# Nanobody recognition of a charged helix on a CBS domain-containing protein

A glutamate stood out at the end of an arginine-rich helical stretch of the target, a CBS domain-containing protein. Beside it lay a loop bearing proline and isoleucine side chains. All structures and binding outcomes described here were computed, and none was measured in the laboratory.

Target sequence: MRVADLMITPPIAVPPHATVRQAARRMDREAVGCVLVAEGDTLHGILTDRDLVVRALAPSATPESPVSEFMSAPAVTVDVADDLEAAYQVFRRTGVRRLPVLDGHRLVGLLAVDDLFLDVLQRLSDLLGPLSFSVLREGSAGPGPAAHRPIPSGARHDTPVEHRR

Starting nanobody sequence: QVQLVESGGGVVQPGRSLRLSCAASGFTGNYGGMGWYRQAPGKQRELVAYISYTGRVTRYADSVKGRFTISRDNSKNTMYLQMNSLKPEDTAVYYCAREDDLDPDELYWGQGTQVTVSS

Modelled complex:
């Protein structure tokens, strides 16, 4: 499975000369917490709503200030042809939550760690679905009547381990 | 330079469907959200449906929820409105609108396409 399979397309971007106001409006219009800073398909950086609060609002920059003053650059990126394991290692190593996706030098998408995590959970859930059926059948002496209900005990994997230290 | 061209309007009976299209051209970027507005004779222009650039955000007027579906194909720079279960009250000129790439308060307008629902 590759980065291309889970990346967000099209990427949400603003040009480097866009204002802080315009970037905030784009985040609002797309219901996202992050935009890329790009000119055409050439990536310049990445800007989060946290960056706007901490780097622009807190030091009282005007809303007309260009986003290039506050973006993170250079951004850590991944290639569109990378496998998801390679992307996972980049997330682990760098602590970033979002990776611009390039095809060569061309910006083609965005990979969010949340989407990667949800993919892993979905794959685990698909594997555990058959196992949960097996465990429930062994423990419950067989399923009830044919009312087609999802096995609600999918949520039974919520055995929290209480760690206080 | 910039153009928005609507198509797909016409005359239909109540309960039938139409699909409107809006082709956008001449914009330097593709980041603007798009929407459909309508204006019946003697009434103010009203928003019917809105779709953001990525399609993550959609919004509908209460009078059309469940009946109309907005979509867009960014590879063709085209927005669509699927209008099902049409009512005589849907009779209006339908306008395509697109936000400026940088300033969503600036809108560009198409010329409009007539939709008439009559028995």
């Amino acid at each position: 499975m590759r980065v291309a399979d889970l990346m967000i397309t099209p990427p949400i971007a603003v040009p480097p000369h866009a204002t802080v106001r315009q970037a905030a409006r784009r985040m609002d219009r797309e219901a996202v917490g992050c935009v890329l800073v790009a000119e055409g398909d050439t990536l310049h950086g990445i800007l989060t709503d946290r960056d706007l609060v901490v780097r622009a609002l807190a030091p009282s920059a005007t809303p007309e200030s260009p986003v290039s003053e506050f973006m993170s650059a250079p951004a850590v990126t991944v290639d569109v042809a990378d496998d998801l394991e390679a992307a996972y290692q980049v997330f682990r190593r760098t602590g970033v939550r979002r990776l611009p996706v390039l095809d060569g030098h061309r910006l083609v998408g965005l990979l969010a760690v949340d989407d990667l995590f949800l993919d892993v959970l979905q794959r685990l859930s698909d594997l555990l679905g058959p196992l949960s059926f097996s465990v429930l059948r062994e423990g419950s002496a067989g399923p009830g009547p044919a009312a087609h209900r999802p096995i609600p005990s999918g949520a039974r994997h919520d055995t929290p381990v209480e760690h206080r230290r | 330079q910039v153009q928005l061209v609507e198509s797909g309007g016409g005359v239909v009976q109540p309960g039938r469907s139409l699909r409107l299209s809006c082709a956008a051209s001449g914009f330097t970027g593709n980041y603007g959200g798009m929407g459909w507005y309508r204006q019946a004779p003697g009434k103010q222009r009203e928003l019917v449906a809105y779709i953001s650039y990525t399609g993550r955000v959609t919004r509908y007027a209460d009078s059309v929820k469940g009946r109309f579906t907005i979509s867009r194909d960014n590879s063709k720079n085209t927005m669509y409105l699927q209008m099902n279960s049409l009512k005589p009250e849907d009779t209006a000129v339908y306008y395509c609108a697109r936000e400026d790439d940088l300033d969503p308060d600036e809108l560009y307008w198409g010329q409009g396409t007539q939709v008439t629902v009559s028995s």

In the starting model, the binder's CDR2 loop gathered around target Glu30 and reached Pro10 and Ile12, while CDR3 lay along target Arg25, Arg26 and Arg29. Each variant was made from, and compared with, the best design up to that point, called the working design.

## CDR3 and CDR1 along the arginines

The predicted consequence of D105Y for complex formation was a gain. Binder Asp105 had formed a salt bridge with target Arg25, whereas the tyrosine lay against both Arg25 and Arg29, and binder Asp103 gained contact with target Gln22. Arginine offers a flat guanidinium group and an aliphatic stem as well as a charge, and an aromatic ring may have used these surfaces better. The change was carried forward.

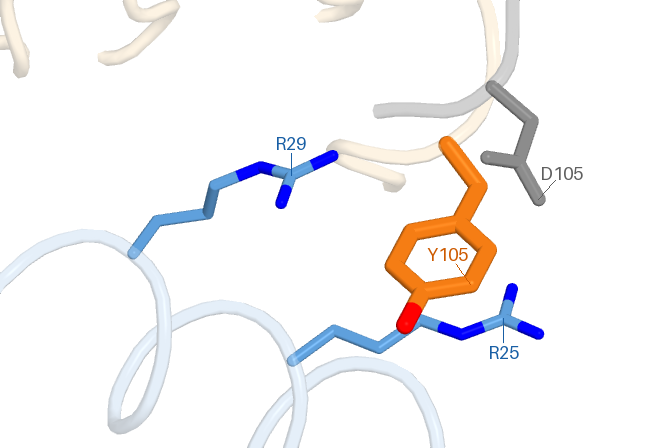
D105Y is shown with the old side chain in gray, the new one in orange, and target Arg25 and Arg29 in blue. Dashes in these pictures mark polar contacts in a single prediction; the text counts only contacts that most of the models share.

With Y31G adopted, the target was expected to be held more tightly. Binder Tyr31 in CDR1 had made a backbone hydrogen bond to target Arg26, which the glycine only grazed. Binder Glu99, Asp100 and Pro104 also lost interactions with that arginine, so the contacts did not explain the gain. Gly31 joined the working design.

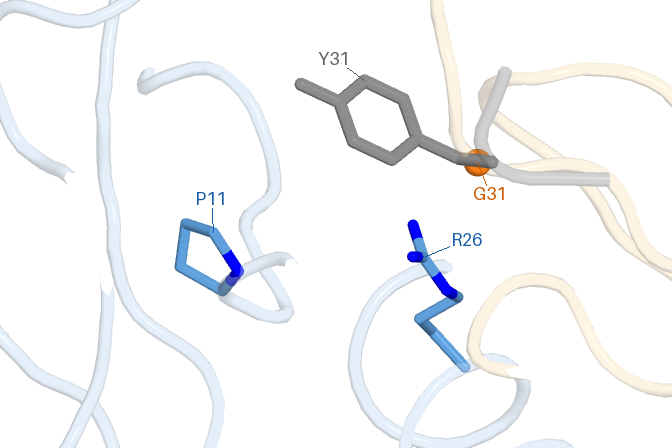
Y31G is shown beside target Pro11 and Arg26.

Against the target, the P104A variant was predicted to perform about on par with the working design. Alanine rested on target Arg25 and Arg29 as proline had, and in a shifted pose binder Tyr105 gained a hydrogen bond to target Asp28. The proline ring appeared dispensable, but the change was not kept.

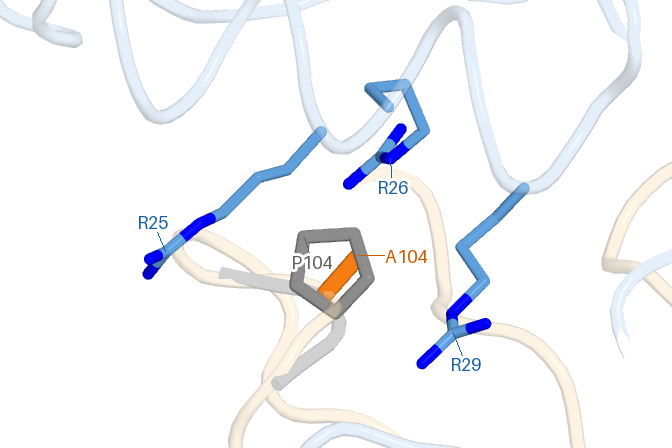
P104A is shown with target Arg25, Arg26 and Arg29, the old binder laid onto the new pose.

Y53F/Y105I brought a loss in modelled binding and was set aside. Binder Phe53 preserved the tyrosine's contact with target Pro10 and its backbone hydrogen bond to Glu30. Binder Ile105 met target Arg25 but no longer Arg29, and the pose moved. The reduced coverage of the arginines was a plausible cause, although neither change was tested alone.

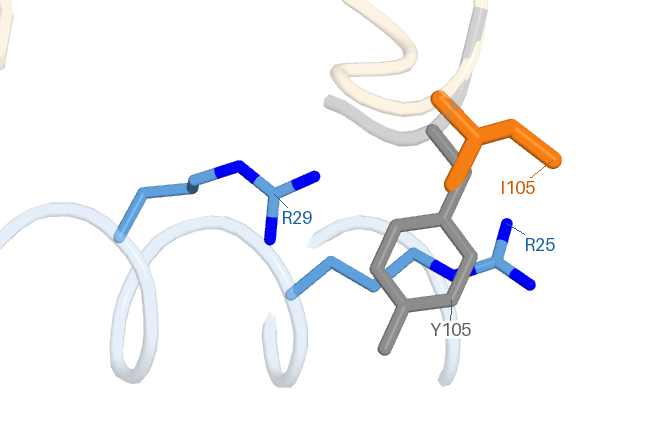
Y105I is shown against target Arg25 and Arg29.

With P104I, the hold on the target was expected to weaken. Isoleucine still touched target Arg25 and Arg29, but the binder shifted, and its Asp103 lost both the contact with target Gln22 and a salt bridge to Arg25. The branched side chain may have been too bulky to sit so close to the helix. Pro104 was retained.

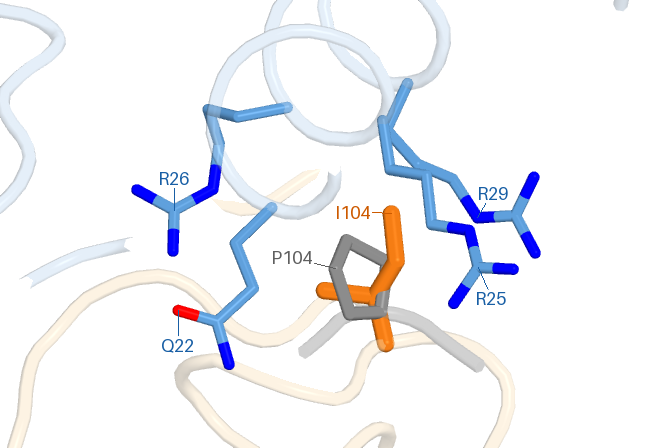
P104I is shown among target Gln22, Arg25, Arg26 and Arg29.

The P104D variant performed far worse than the working design in the prediction and was dropped. Aspartate exchanged proline's packing against target Arg25 and Arg29 for a salt bridge to Arg25. In the altered pose, binder Asp103 lost its own bridge to that arginine and its contact with target Gln22. The new charge thus seemed to displace an existing ion pair while sacrificing nonpolar contact.

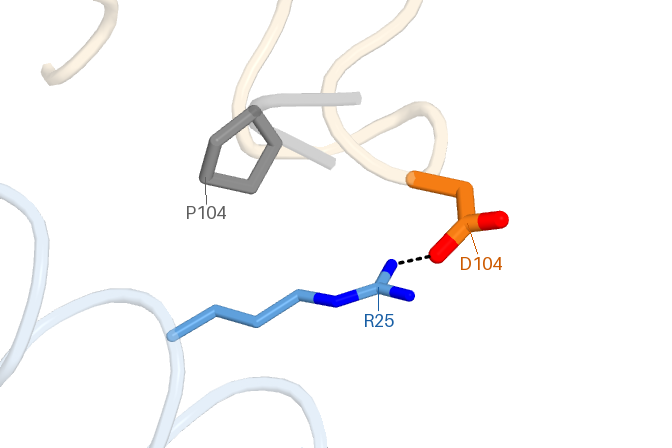
P104D is shown with target Arg25, the old binder superimposed on the new pose.

## CDR2 and the surroundings of target Glu30

For G31L/S52H, the computed effect on complex formation was a loss, and neither change was kept. Binder Leu31 regained the backbone hydrogen bond to target Arg26, and binder His52 bonded to target Glu30 as serine had. However, the pose shifted, binder Tyr53 and Thr54 lost their backbone bonds to Glu30, and Thr54 left target Ile12. Either larger side chain could have unseated CDR2.

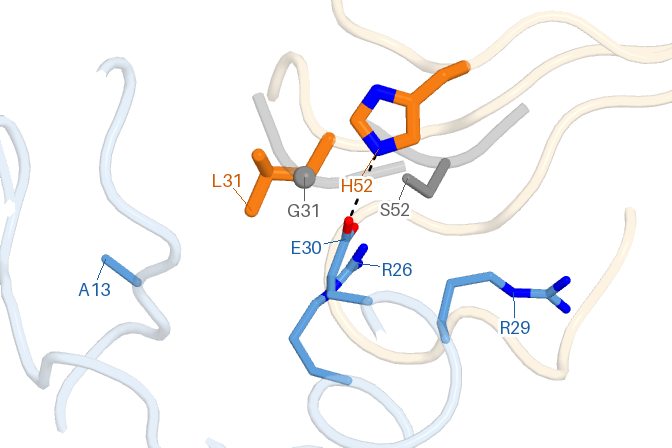
G31L/S52H is shown with target Ala13, Arg26, Arg29 and Glu30.

Adopting Y53I/P104A was predicted to tighten the hold on the target. Binder Ile53 kept the tyrosine's contact with target Pro10 and the backbone bond to Glu30, while also nestling against Ile12, Arg26 and Glu30. Binder Ala104 added target Arg26 to the arginines that proline had touched. In the new pose, binder Tyr50 reached target Arg29 and binder Thr54 and Arg56 reached target Ile8, although binder Ser52 and Thr54 gave up hydrogen bonds to Glu30. Because P104A alone had been neutral, the gain probably came from the broader packing of Ile53, perhaps helped by the alanine. Both changes were carried forward.

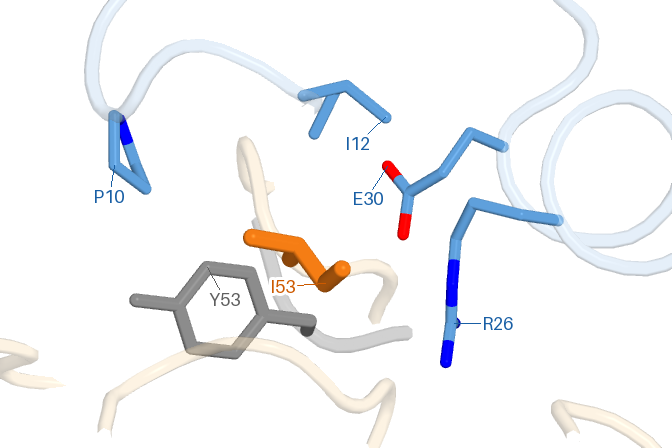
Y53I is shown among target Pro10, Ile12, Arg26 and Glu30.

The I53F/T54I variant was modelled to bind worse than the working design and was not adopted. Binder Phe53 kept only the contact with target Pro10 and the backbone bond to Glu30. Binder Ile54 stayed on target Ile12 and gained a backbone bond to Glu30, but lost the threonine's contact with Ile8. Shape therefore seemed to matter more here than hydrophobicity alone.

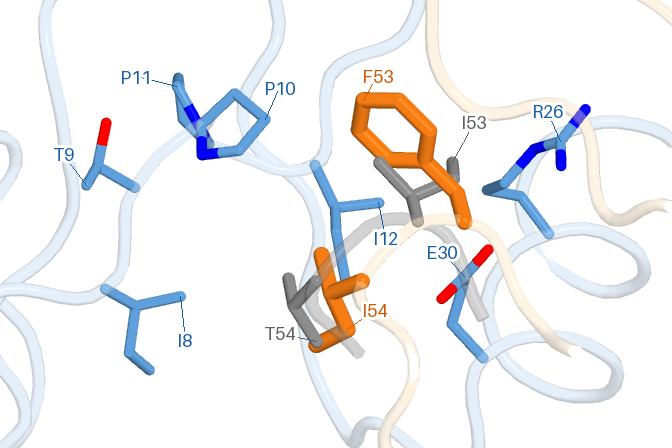
I53F/T54I is shown with the target loop from Ile8 to Ile12, together with Arg26 and Glu30.

## Charged contacts across the helix face

A104D produced a large predicted loss in complex formation. Alanine had fitted against target Arg25, Arg26 and Arg29, whereas aspartate formed salt bridges with Arg25 and Arg29 and left Arg26. Elsewhere, binder Ile53 lost target Pro10 and Ile12, and binder Tyr50 lost Arg29. The ion pairs, even with new CDR2 hydrogen bonds to target Glu30, apparently did not repay the lost packing and the cost of desolvating a carboxylate. Ala104 stayed.

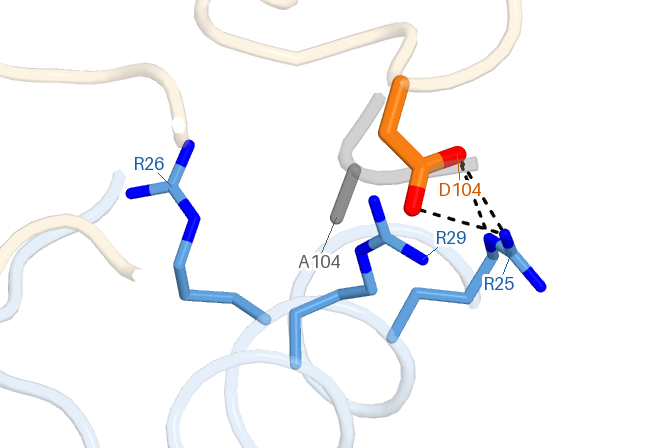
A104D is shown facing target Arg25, Arg26 and Arg29.

With G31S/S52D, the target was expected to be held far more weakly, and the pair was discarded. Binder Gly31 had made a backbone hydrogen bond to target Arg26 in the working design, and binder Ser52 had lightly brushed target Arg29 and Glu30. The variant could not be placed reliably, so its contacts were unknown. Repulsion between binder Asp52 and target Glu30 remained only a conjecture.

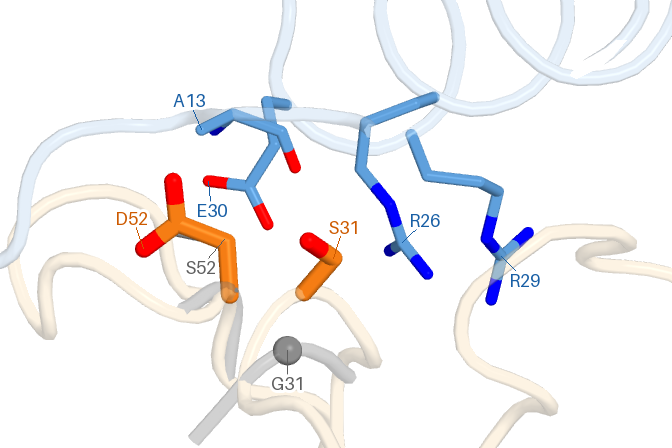
G31S/S52D is laid onto the earlier design's pose, near target Ala13, Arg26, Arg29 and Glu30.

Against the target, Y50E/Y105D was computed to fare worse than the working design. Binder Glu50 replaced ring packing against target Arg29 with a salt bridge. Binder Asp105 bridged to target Arg25 but surrendered the tyrosine's contacts with Asp28 and Arg29, including the hydrogen bond to Asp28. The pose moved, and binder Asp103 lost its bridge to Arg25. Together, the acids appeared to be poor substitutes for aromatic surface, and both tyrosines were retained.

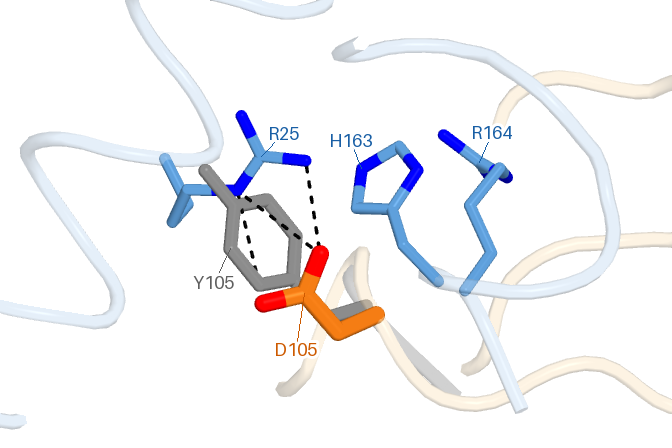
Y105D is shown with target Arg25, His163 and Arg164, the old binder overlaid on the new pose.

The modelled consequence of A104E was a large loss of binding. Glutamate lay against target Arg25 and Arg29 and paired with Arg25, but lacked alanine's contact with Arg26. Binder Glu99 lost its salt bridge to Arg26, and binder Thr54 and Arg56 left target Ile8. A longer acid seemed no better suited to this position than aspartate, and the change was rejected.

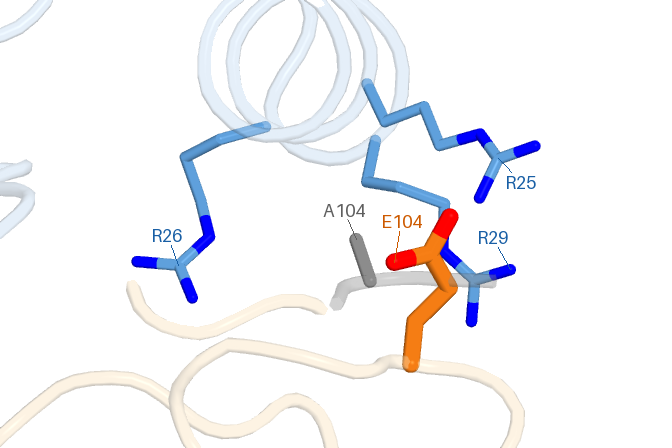
A104E is shown beside target Arg25, Arg26 and Arg29.

## The CDR2 contact and its rim

Had I53Y/Y105D been adopted, the predicted hold on the target would have been far weaker. Restoring these starting residues reduced binder position 53 to its contact with target Pro10 and backbone bond to Glu30, and position 105 to a salt bridge with target Arg25. As the pose shifted, CDR2 regained hydrogen bonds to Glu30, but binder Gly31, Tyr50 and Thr54 lost their links to target Arg26, Arg29 and Ile8, respectively. This again suggested that polar contacts did not compensate for lost packing.

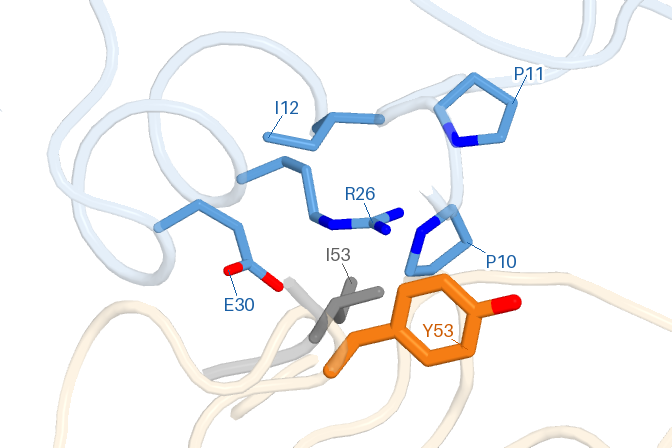
I53Y is shown with target Pro10, Pro11, Ile12, Arg26 and Glu30.

The V57A variant was predicted to bind about as well as the working design, which remained unchanged. Valine and alanine both made only glancing contact with target Glu30 and Ala31, as would fit a peripheral position. A new hydrogen bond from binder Tyr50 to the backbone of target Arg29 brought no evident benefit.

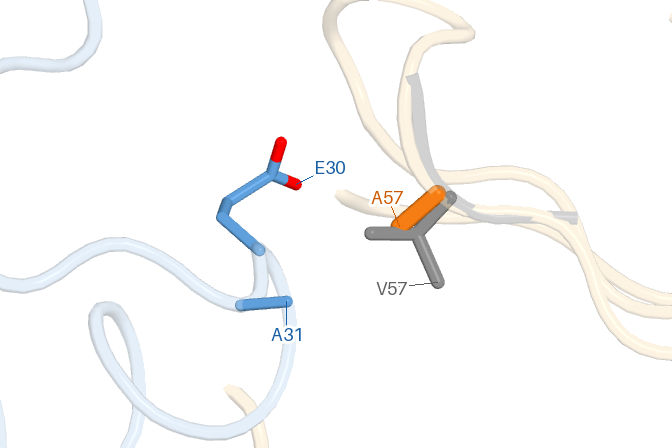
V57A is shown next to target Glu30 and Ala31.

## The interface as a whole

The best design carried Y31G/Y53I/P104A/D105Y. It was predicted to bind far better than the starting nanobody, and its interface was modelled with confidence.

Final nanobody sequence: QVQLVESGGGVVQPGRSLRLSCAASGFTGNGGGMGWYRQAPGKQRELVAYISITGRVTRYADSVKGRFTISRDNSKNTMYLQMNSLKPEDTAVYYCAREDDLDAYELYWGQGTQVTVSS

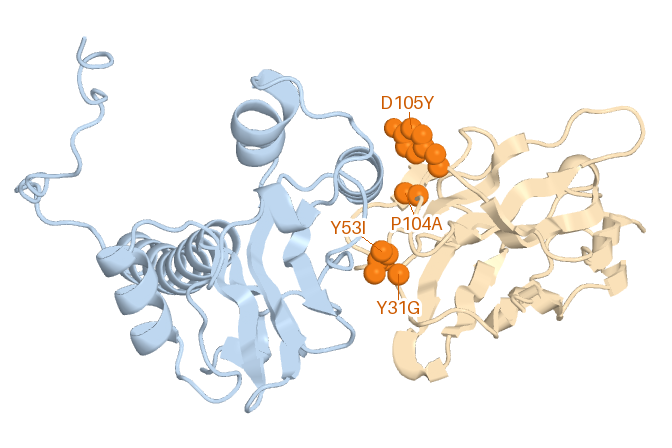
The final complex is shown with the target in pale blue, the binder in pale orange, and side chains that differ from the start as orange spheres.

The predictions favored a binder that covered the target's arginines with close-fitting, uncharged side chains. Binder position 105 did best with tyrosine, spanning target Arg25, Asp28 and Arg29, and position 104 with a compact alanine or proline. At binder position 53, isoleucine linked the target's loop and helix more fully than either aromatic residue tried. Glycine was favored at binder position 31 for unclear reasons, while position 57 tolerated trimming.

Around this core, binder Tyr50, Thr54 and Leu102 supplied further packing. Salt bridges joined binder Glu99 to target Arg26 and Arg29, binder Asp103 to target Arg25, and binder Arg56 to target Asp115. With the helix arginines already paired, every variant that added an acid was predicted to bind worse. The models thus argued against extra negative charge, especially at position 104, against branched bulk there, and against trading broad packing for isolated polar contacts.